An antibody against this site on Homologous-pairing protein 2 homolog, from Amniota, faced a mixed chemical problem. Aromatic side chains, which favor burial, lay among charged and polar groups, which give up water at a cost unless offered new partners.

The target sequence: MSKGRAEAAAGAPGILLRYLQEQNRPYSAQDVFGNLQREHGLGKAAVVKALEQLAQQGKIKEKTYGKQKIYFADQRLWGRAG

The starting antibody Fv: VH: QVQLQESGPGLVKPSETLSLTCTVSGFSVSDYAWHWVRQAPGKGLEWLGVIYPGFIVAYNTPFTSRLTISVDTSKNQFSLKLSSVTAADTAVYYCARAEGNTPDHWGQGTLVTVSS VL: EIVLTQSPDFQSVTPKEKVTITCRASQSVGRALHWYQQKPDQSPKLLIKHASTLESGIPSRFSGSGSGTDFTLTINSLEAEDAATYYCQQTSGRWDTFGQGTKLEIK

Predicted complex (target, then binder):
């Protein structure tokens, strides 16, 4: 693993938390990976691990539906249906 | 096999509310994200909004005051209401399924005309 | 708002030729850029997701590339059935947006 990739993986939870808070939009792990891969050098495994860590720590929300999980920072900024 | 079908009035008067329903078969409406996209005649695609399981919605900025997307799990349907319509809201309206934010299954579309 | 600008708006193309359509984003979208095909009187059909991933069931003559702000859809050996309008879509921001479309005609 190159030094740049190791540094990116170590910082992944902070990067993902800020991104989710700034966008305040629900994303799957694949969405987050696709959105941030180029700009931050994150591998998909690192993204998945970081999202799971953040959710386990209560810093982001995780909902499961079908075969997928979706992640988001805070529901207070979203409209609610019905 | 997933199928989506839009339904609702094809003609709506200006200032009234446009109301459409998408009926889903093949999957539970509770298991996916559901998008509304429209296309004015001869024009491109315009994203309106999405509803996620857990009743979380996101709306495109010009529609935030007029648009409501909702789900009825007992009927396996989701719906669009767009208030205060004008002729500019004349379009084909599509419903779509996504695993997250990338629509991969689309309804056939339904034309709604806003006219006196 | 992230604006997607496609080029060209319209292209008349010959079967068997390579066709390239571009999409430029007003700010970086990473790889959250997707391509759709819409044939006349039909609903859109997802071709490429996340810049370069071919959707299941889509012919391998279609490919996508790019990241950040500059993206390309390529049709390597055009078939007559590929006459359609092509749209890019971004899902990186708070709202989704589509490009204005690129219409391909055969001849």
């Amino acid at each position: 693993m190159s030094k740049g990739r190791a540094e990116a993986a170590a910082g992944a939870p902070g990067i993902l938390l800020r991104y989710l808070q700034e966008q305040n939009r629900p994303y799957s792990a694949q969405d987050v990976f696709g959105n941030l891969q180029r700009e931050h050098g994150l591998g998909k495994a690192a993204v998945v691990k970081a999202l799971e860590q953040l959710a386990q720590q209560g810093k982001i929300k995780e909902k499961t539906y079908g075969k997928q999980k979706i992640y988001f920072a805070d529901q207070r900024l979203w409209g609610r249906a019905g | 096999q997933v199928q989506l079908q839009e339904s609702g009035p094809g003609l709506v008067k200006p200032s009234e509310t446009l109301s459409l329903t998408c009926t889903v078969s093949g999957f539970s409406v509770s298991d996916y994200a559901w998008h509304w996209v429209r296309q004015a005649p001869g024009k491109g695609l315009e994203w309106l909004g999405v509803i996620y399981p857990g009743f979380i919605v996101a709306y495109n900025t010009p529609f935030t005051s007029r648009l409501t997307i909702s789900v009825d799990t007992s009927k396996n349907q989701f719906s669009l209401k767009l208030s205060s319509v004008t002729a500019a809201d004349t379009a084909v309206y599509y419903c779509a399924r996504a695993e997250g934010n990338t629509p991969d299954h689309w309804g056939q579309g339904t034309l709604v005309t806003v006219s006196s | 708002e992230i604006v997607l600008t496609q080029s060209p708006d319209f292209q008349s193309v010959t079967p068997k030729e390579k066709v390239t359509i571009t999409c430029r984003a007003s700010q970086s979208v990473g790889r959250a850029l997707h391509w759709y095909q819409q044939k006349p009187d039909q609903s859109p059909k997802l071709l490429i997701k996340h810049a370069s991933t071919l959707e299941s069931g889509i012919p391998s003559r279609f490919s996508g590339s790019g990241s950040g702000t500059d993206f390309t859809l390529t049709i390597n050996s055009l078939e007559a059935e590929d006459a359609a309008t092509y749209y890019c879509q971004q899902t990186s921001g708070r709202w989704d947006t589509f490009g204005q479309g690129t219409k391909l005609e055969i001849k």

All structures and binding outcomes here were computed, not measured. Numbering runs sequentially along each chain. Binder residues are marked heavy or light, and the rest belong to the target. Each trial made one swap in the incumbent, the best design so far.

The first trial changed heavy Asn101 to Lys, and the predicted verdict was detrimental. In CDR-H3, the asparagine had hydrogen-bonded to target Arg25, Asp31 and the backbone of Pro26. The lysine variant could not be placed reliably. An amide both donates and accepts hydrogen bonds, so it plausibly suited these partners better than a long cation beside Arg25.

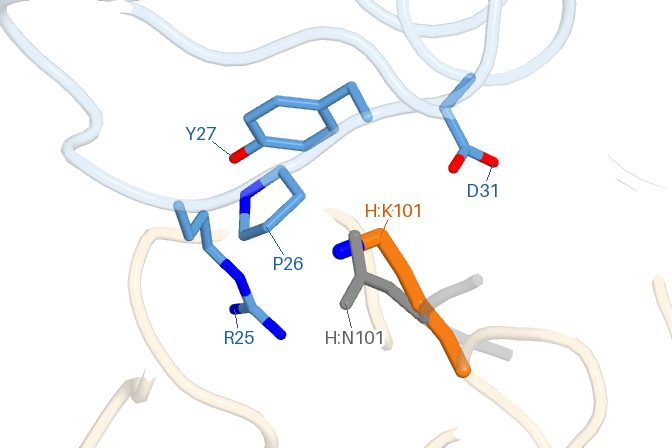
Heavy Asn101 to Lys, with the old side chain gray, the new one orange, and target Arg25, Pro26, Tyr27 and Asp31 blue. Each close-up shows one of several predicted models, with close polar atoms joined by dashes; some don't hold up in repeat predictions, and the text doesn't count them.

With light Gly30 to Tyr, predicted binding moved upward. The CDR-L1 glycine had only grazed target Gly34 and Asn35, whereas tyrosine lay against Tyr19, Leu36 and Glu39. Covering this largely helical patch apparently outweighed a lost hydrogen bond from light Ser28 to Glu39. The variant became the incumbent.

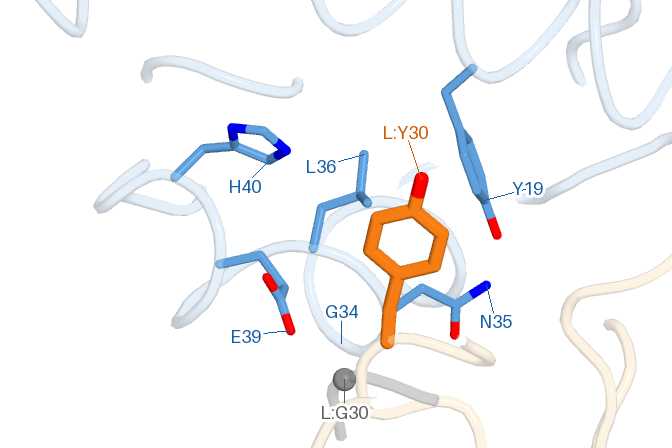
Light Gly30 to Tyr, with target Tyr19, Gly34, Asn35, Leu36 and Glu39.

Consider heavy Tyr52 to Ser: relative to the incumbent, modelled affinity was sharply lowered. This CDR-H2 ring had rested on target Pro26 and Ile70. No dependable structure emerged for the variant, but serine was probably too small and polar to cover those nonpolar side chains.

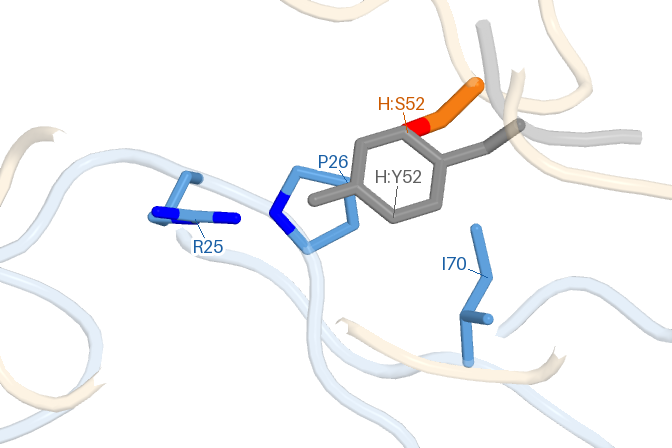
Heavy Tyr52 to Ser, with target Arg25, Pro26 and Ile70.

Light His50 to Leu probably impaired binding, the model indicated. The CDR-L2 histidine had sat against target Gly34, while leucine merely brushed Gly34 and Asn35. Light Arg31 also lost its hold on Asn35, and heavy Asn101 its backbone hydrogen bond to target Asp31. A flat, polar ring may have fitted this helix better than a branched hydrocarbon.

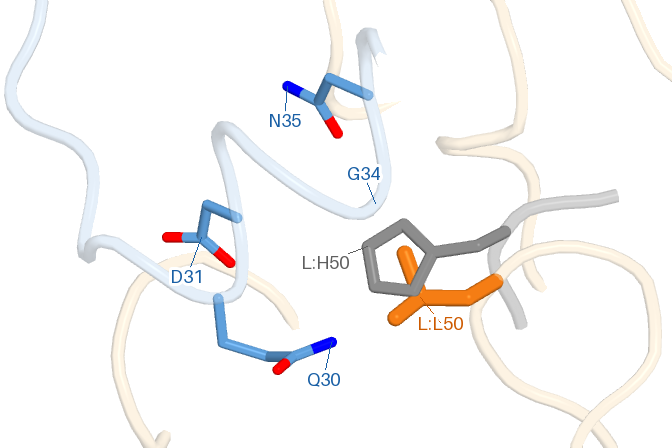
Light His50 to Leu, with target Gln30, Asp31, Gly34 and Asn35.

According to the prediction, heavy Pro53 to Phe made the binder worse at holding the target. Both residues leaned on target Tyr65, so the larger ring gained no new partner, and light Arg94 lost a hydrogen bond to the Leu77 backbone. Proline's rigidity may have helped shape CDR-H2, though the contacts gave no clear explanation.

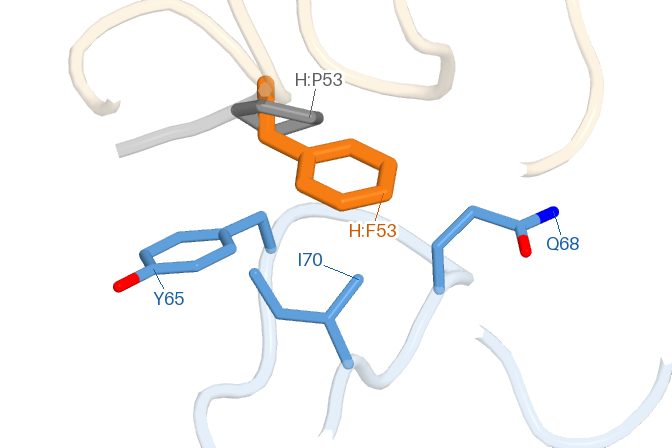
Heavy Pro53 to Phe, with target Tyr65, Gln68 and Ile70.

For heavy Gly54 to Trp, the computed verdict was detrimental. The CDR-H2 glycine had made no lasting contact, and tryptophan reached target Lys63, Thr64, Tyr65 and Ile70. However, heavy Asn101 lost contacts with target Arg25 and Asp31. The added bulk seemed to gain surface in one place by disturbing a more valuable region.

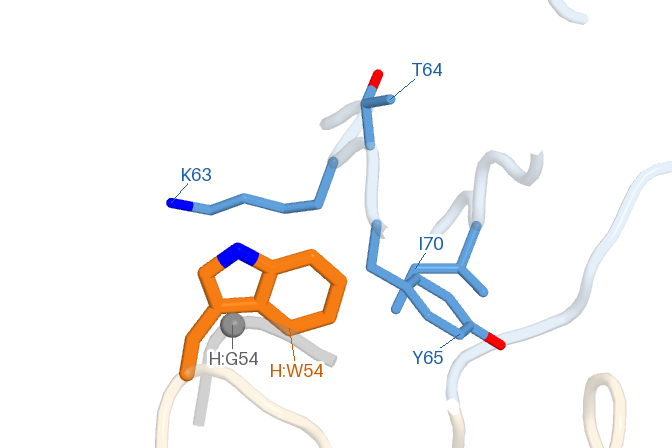
Heavy Gly54 to Trp, with target Lys63, Thr64, Tyr65 and Ile70.

Heavy Ala58 to Phe sent predicted binding upward. Alanine had touched only target Trp78, while phenylalanine spanned Trp78 and Pro26, both natural partners for an aromatic face. Neighboring CDR-H2 contacts shifted, and heavy Val57 lost its backbone hydrogen bond with Gly79, but the added nonpolar burial presumably compensated. This swap joined light Tyr30 in the incumbent.

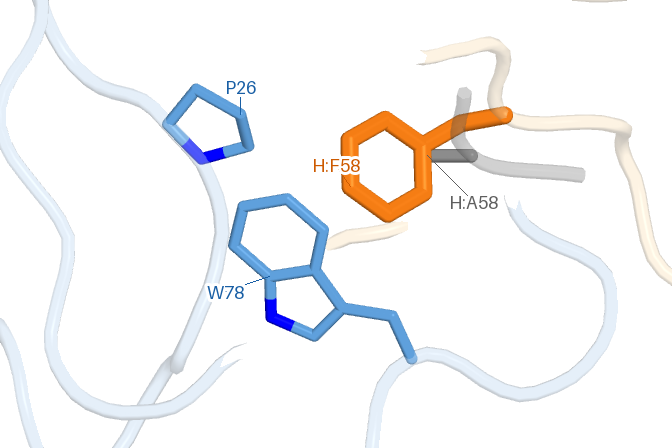
Heavy Ala58 to Phe, with target Pro26 and Trp78.

Take heavy Tyr59 to Trp: expected affinity was neither clearly raised nor lowered. Either CDR-H2 ring lay against target Arg80, suggesting that tyrosine already supplied enough aromatic surface for that arginine. Heavy Phe58 gained contact with Arg25, while light Arg94 parted from Trp78. The incumbent stayed.

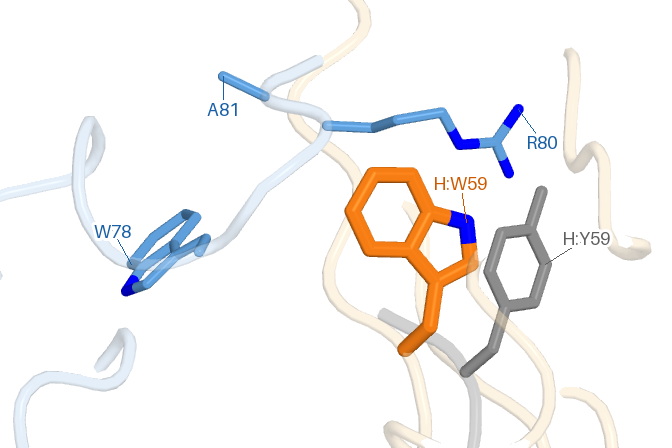
Heavy Tyr59 to Trp, with target Trp78, Arg80 and Ala81.

Heavy Tyr52 to Leu was predicted to impair binding severely. In the incumbent, tyrosine covered target Pro26, Tyr65 and Ile70. Leucine kept the first two and added a backbone hydrogen bond to Tyr65, but missed Ile70. Together with the serine result, this implied that the position needed the reach and flatness of a ring, beyond simple hydrophobicity.

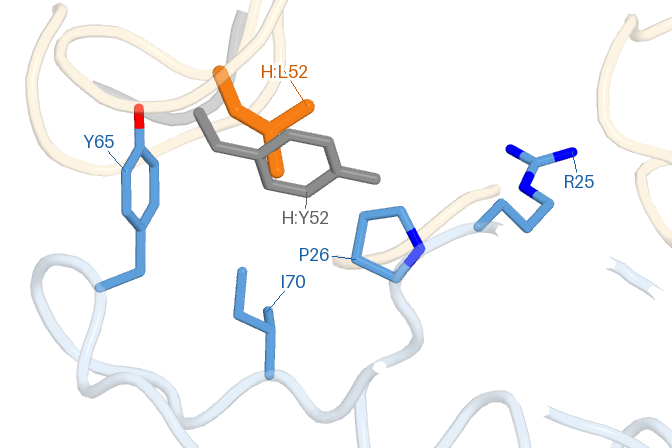
Heavy Tyr52 to Leu, with target Arg25, Pro26, Tyr65 and Ile70.

By the model's account, light Asp96 to Glu made the binder better at holding the target. Both CDR-L3 acids formed a salt bridge with target Arg25, and after the swap light Arg94 also settled against that arginine. Glutamate's extra methylene may have let the charges meet with less strain. The swap was carried into the incumbent.

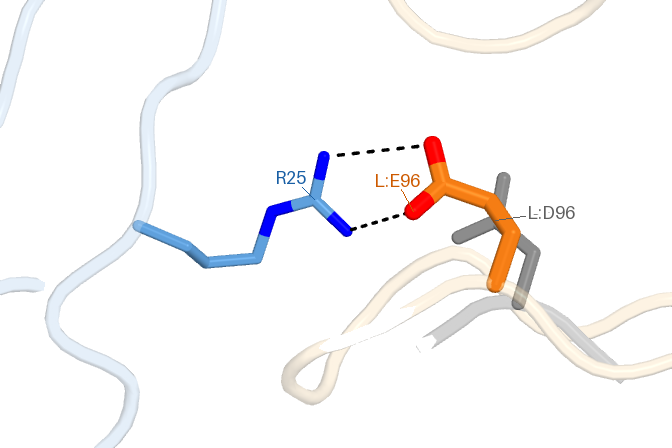
Light Asp96 to Glu, with target Arg25.

On heavy Phe55 to Gly, the predicted verdict was inconsequential. Although this CDR-H2 ring had touched the target in earlier designs, it had no stable partner in the incumbent, and neither did glycine. Some contacts shifted elsewhere, but the side chain itself apparently contributed little. The incumbent kept phenylalanine.

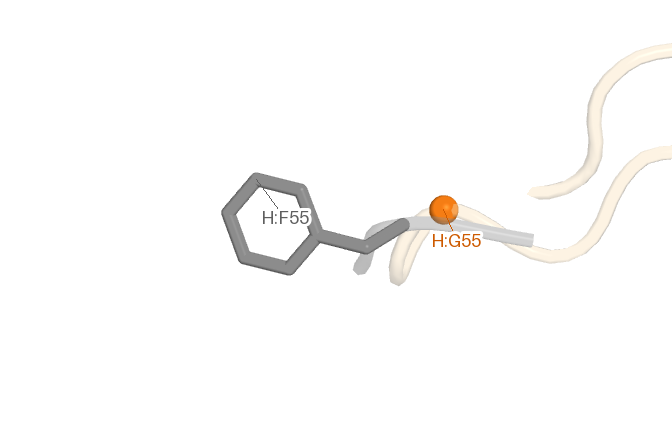
Heavy Phe55 to Gly, with no target residue near enough to be drawn.

For light Gly93 to Leu, the direction of computed binding was downward. The CDR-L3 glycine had hydrogen-bonded through its backbone to target Arg25. Leucine lost that bond and only skimmed Gln23 and Arg25. Having no side chain probably allowed the loop to approach closely.

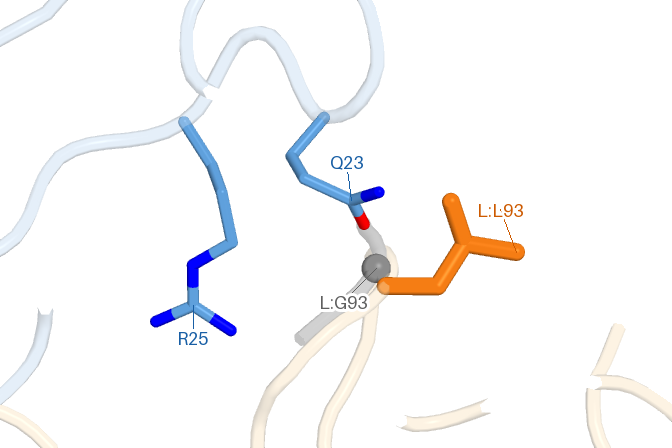
Light Gly93 to Leu, with target Gln23 and Arg25.

Consider light Ala32 to Leu: against the incumbent, predicted affinity was greatly lowered. The CDR-L1 alanine had nestled against target Asn35, and leucine extended to Tyr27 and Asp31 as well. Meanwhile, heavy Asn101 lost its packing and backbone hydrogen bond with that same aspartate. Leucine likely crowded a polar region that the heavy chain already served.

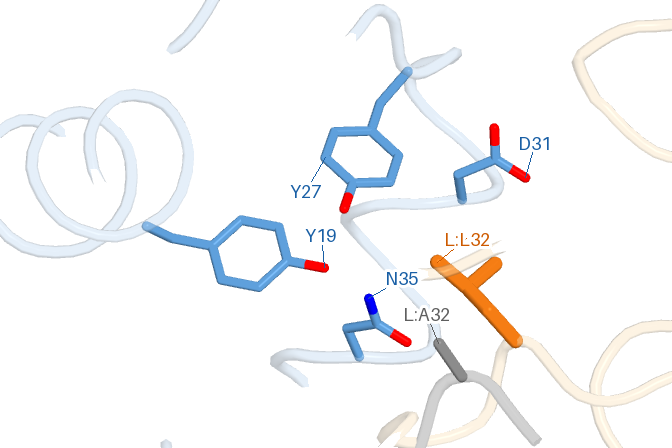
Light Ala32 to Leu, with target Tyr19, Tyr27, Asp31 and Asn35.

Light His50 to Lys probably weakened binding, as modelled. By then, histidine lay against target Gly34 and Asn35 and hydrogen-bonded to the latter. Lysine instead formed a salt bridge with target Asp31. As with leucine at this position, light Arg31 lost its backbone hydrogen bond to Asn35, suggesting that histidine supported a local fit which a new charge pair could not replace.

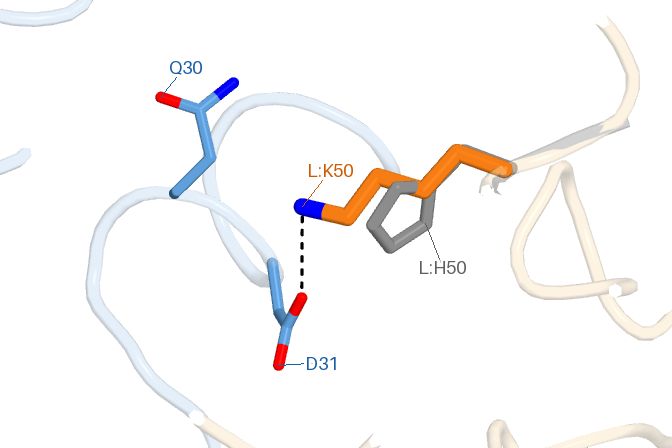
Light His50 to Lys, with the old binder laid onto the new pose beside target Gln30 and Asp31.

According to the prediction, light Tyr30 to Gly left the binder far worse at holding the target. Tyrosine had covered target Tyr19, Leu36 and Glu39 and hydrogen-bonded to Glu22, whereas glycine scarcely reached Asn35 and Glu39. This reversal indicated that the ring still mattered alongside the other retained swaps.

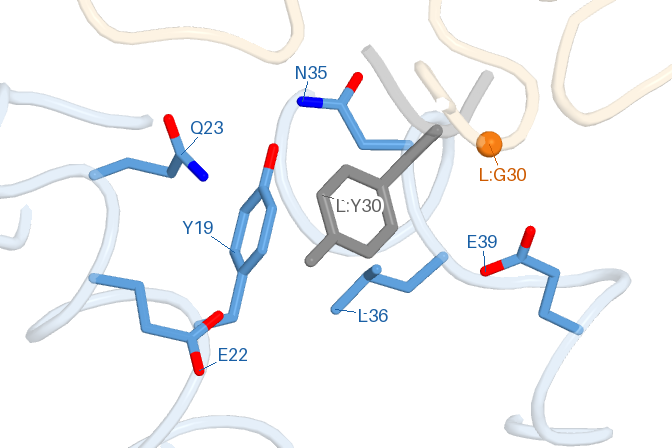
Light Tyr30 to Gly, with target Tyr19, Glu22, Asn35, Leu36 and Glu39.

The best design of the series combined light Gly30 to Tyr, heavy Ala58 to Phe and light Asp96 to Glu. It ranked far above the start in predicted binding, with moderate confidence in its modelled interface.

Its sequence: VH: QVQLQESGPGLVKPSETLSLTCTVSGFSVSDYAWHWVRQAPGKGLEWLGVIYPGFIVFYNTPFTSRLTISVDTSKNQFSLKLSSVTAADTAVYYCARAEGNTPDHWGQGTLVTVSS VL: EIVLTQSPDFQSVTPKEKVTITCRASQSVYRALHWYQQKPDQSPKLLIKHASTLESGIPSRFSGSGSGTDFTLTINSLEAEDAATYYCQQTSGRWETFGQGTKLEIK

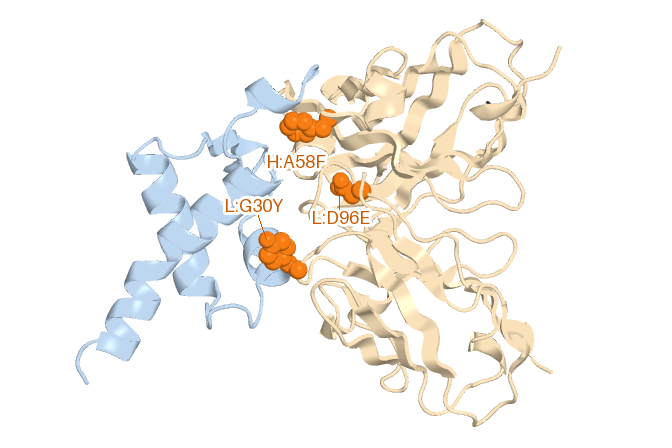
The whole final complex, with the target pale blue, the binder pale orange and the side chains that differ from the start as orange spheres.

For this target, the predictions favored aromatic rings at light 30, over target Tyr19 and Leu36; at heavy 52, across Pro26, Tyr65 and Ile70; and at heavy 58, against Pro26 and Trp78. Around target Arg25, they preferred an amide at heavy 101, the longer acid at light 96 and glycine at light 93. Beside target Asn35, they favored histidine at light 50 and a small side chain at light 32. Heavy 53 fared better as proline, while heavy 55 tolerated losing its ring and heavy 59 accepted a larger one.

The predictions argued against removing the rings at light 30 or heavy 52, placing lysine at heavy 101 or light 50, and adding bulk at light 32 or heavy 54. At those last two positions, wider contact came at the expense of the interactions around heavy Asn101, which appeared to be worth more.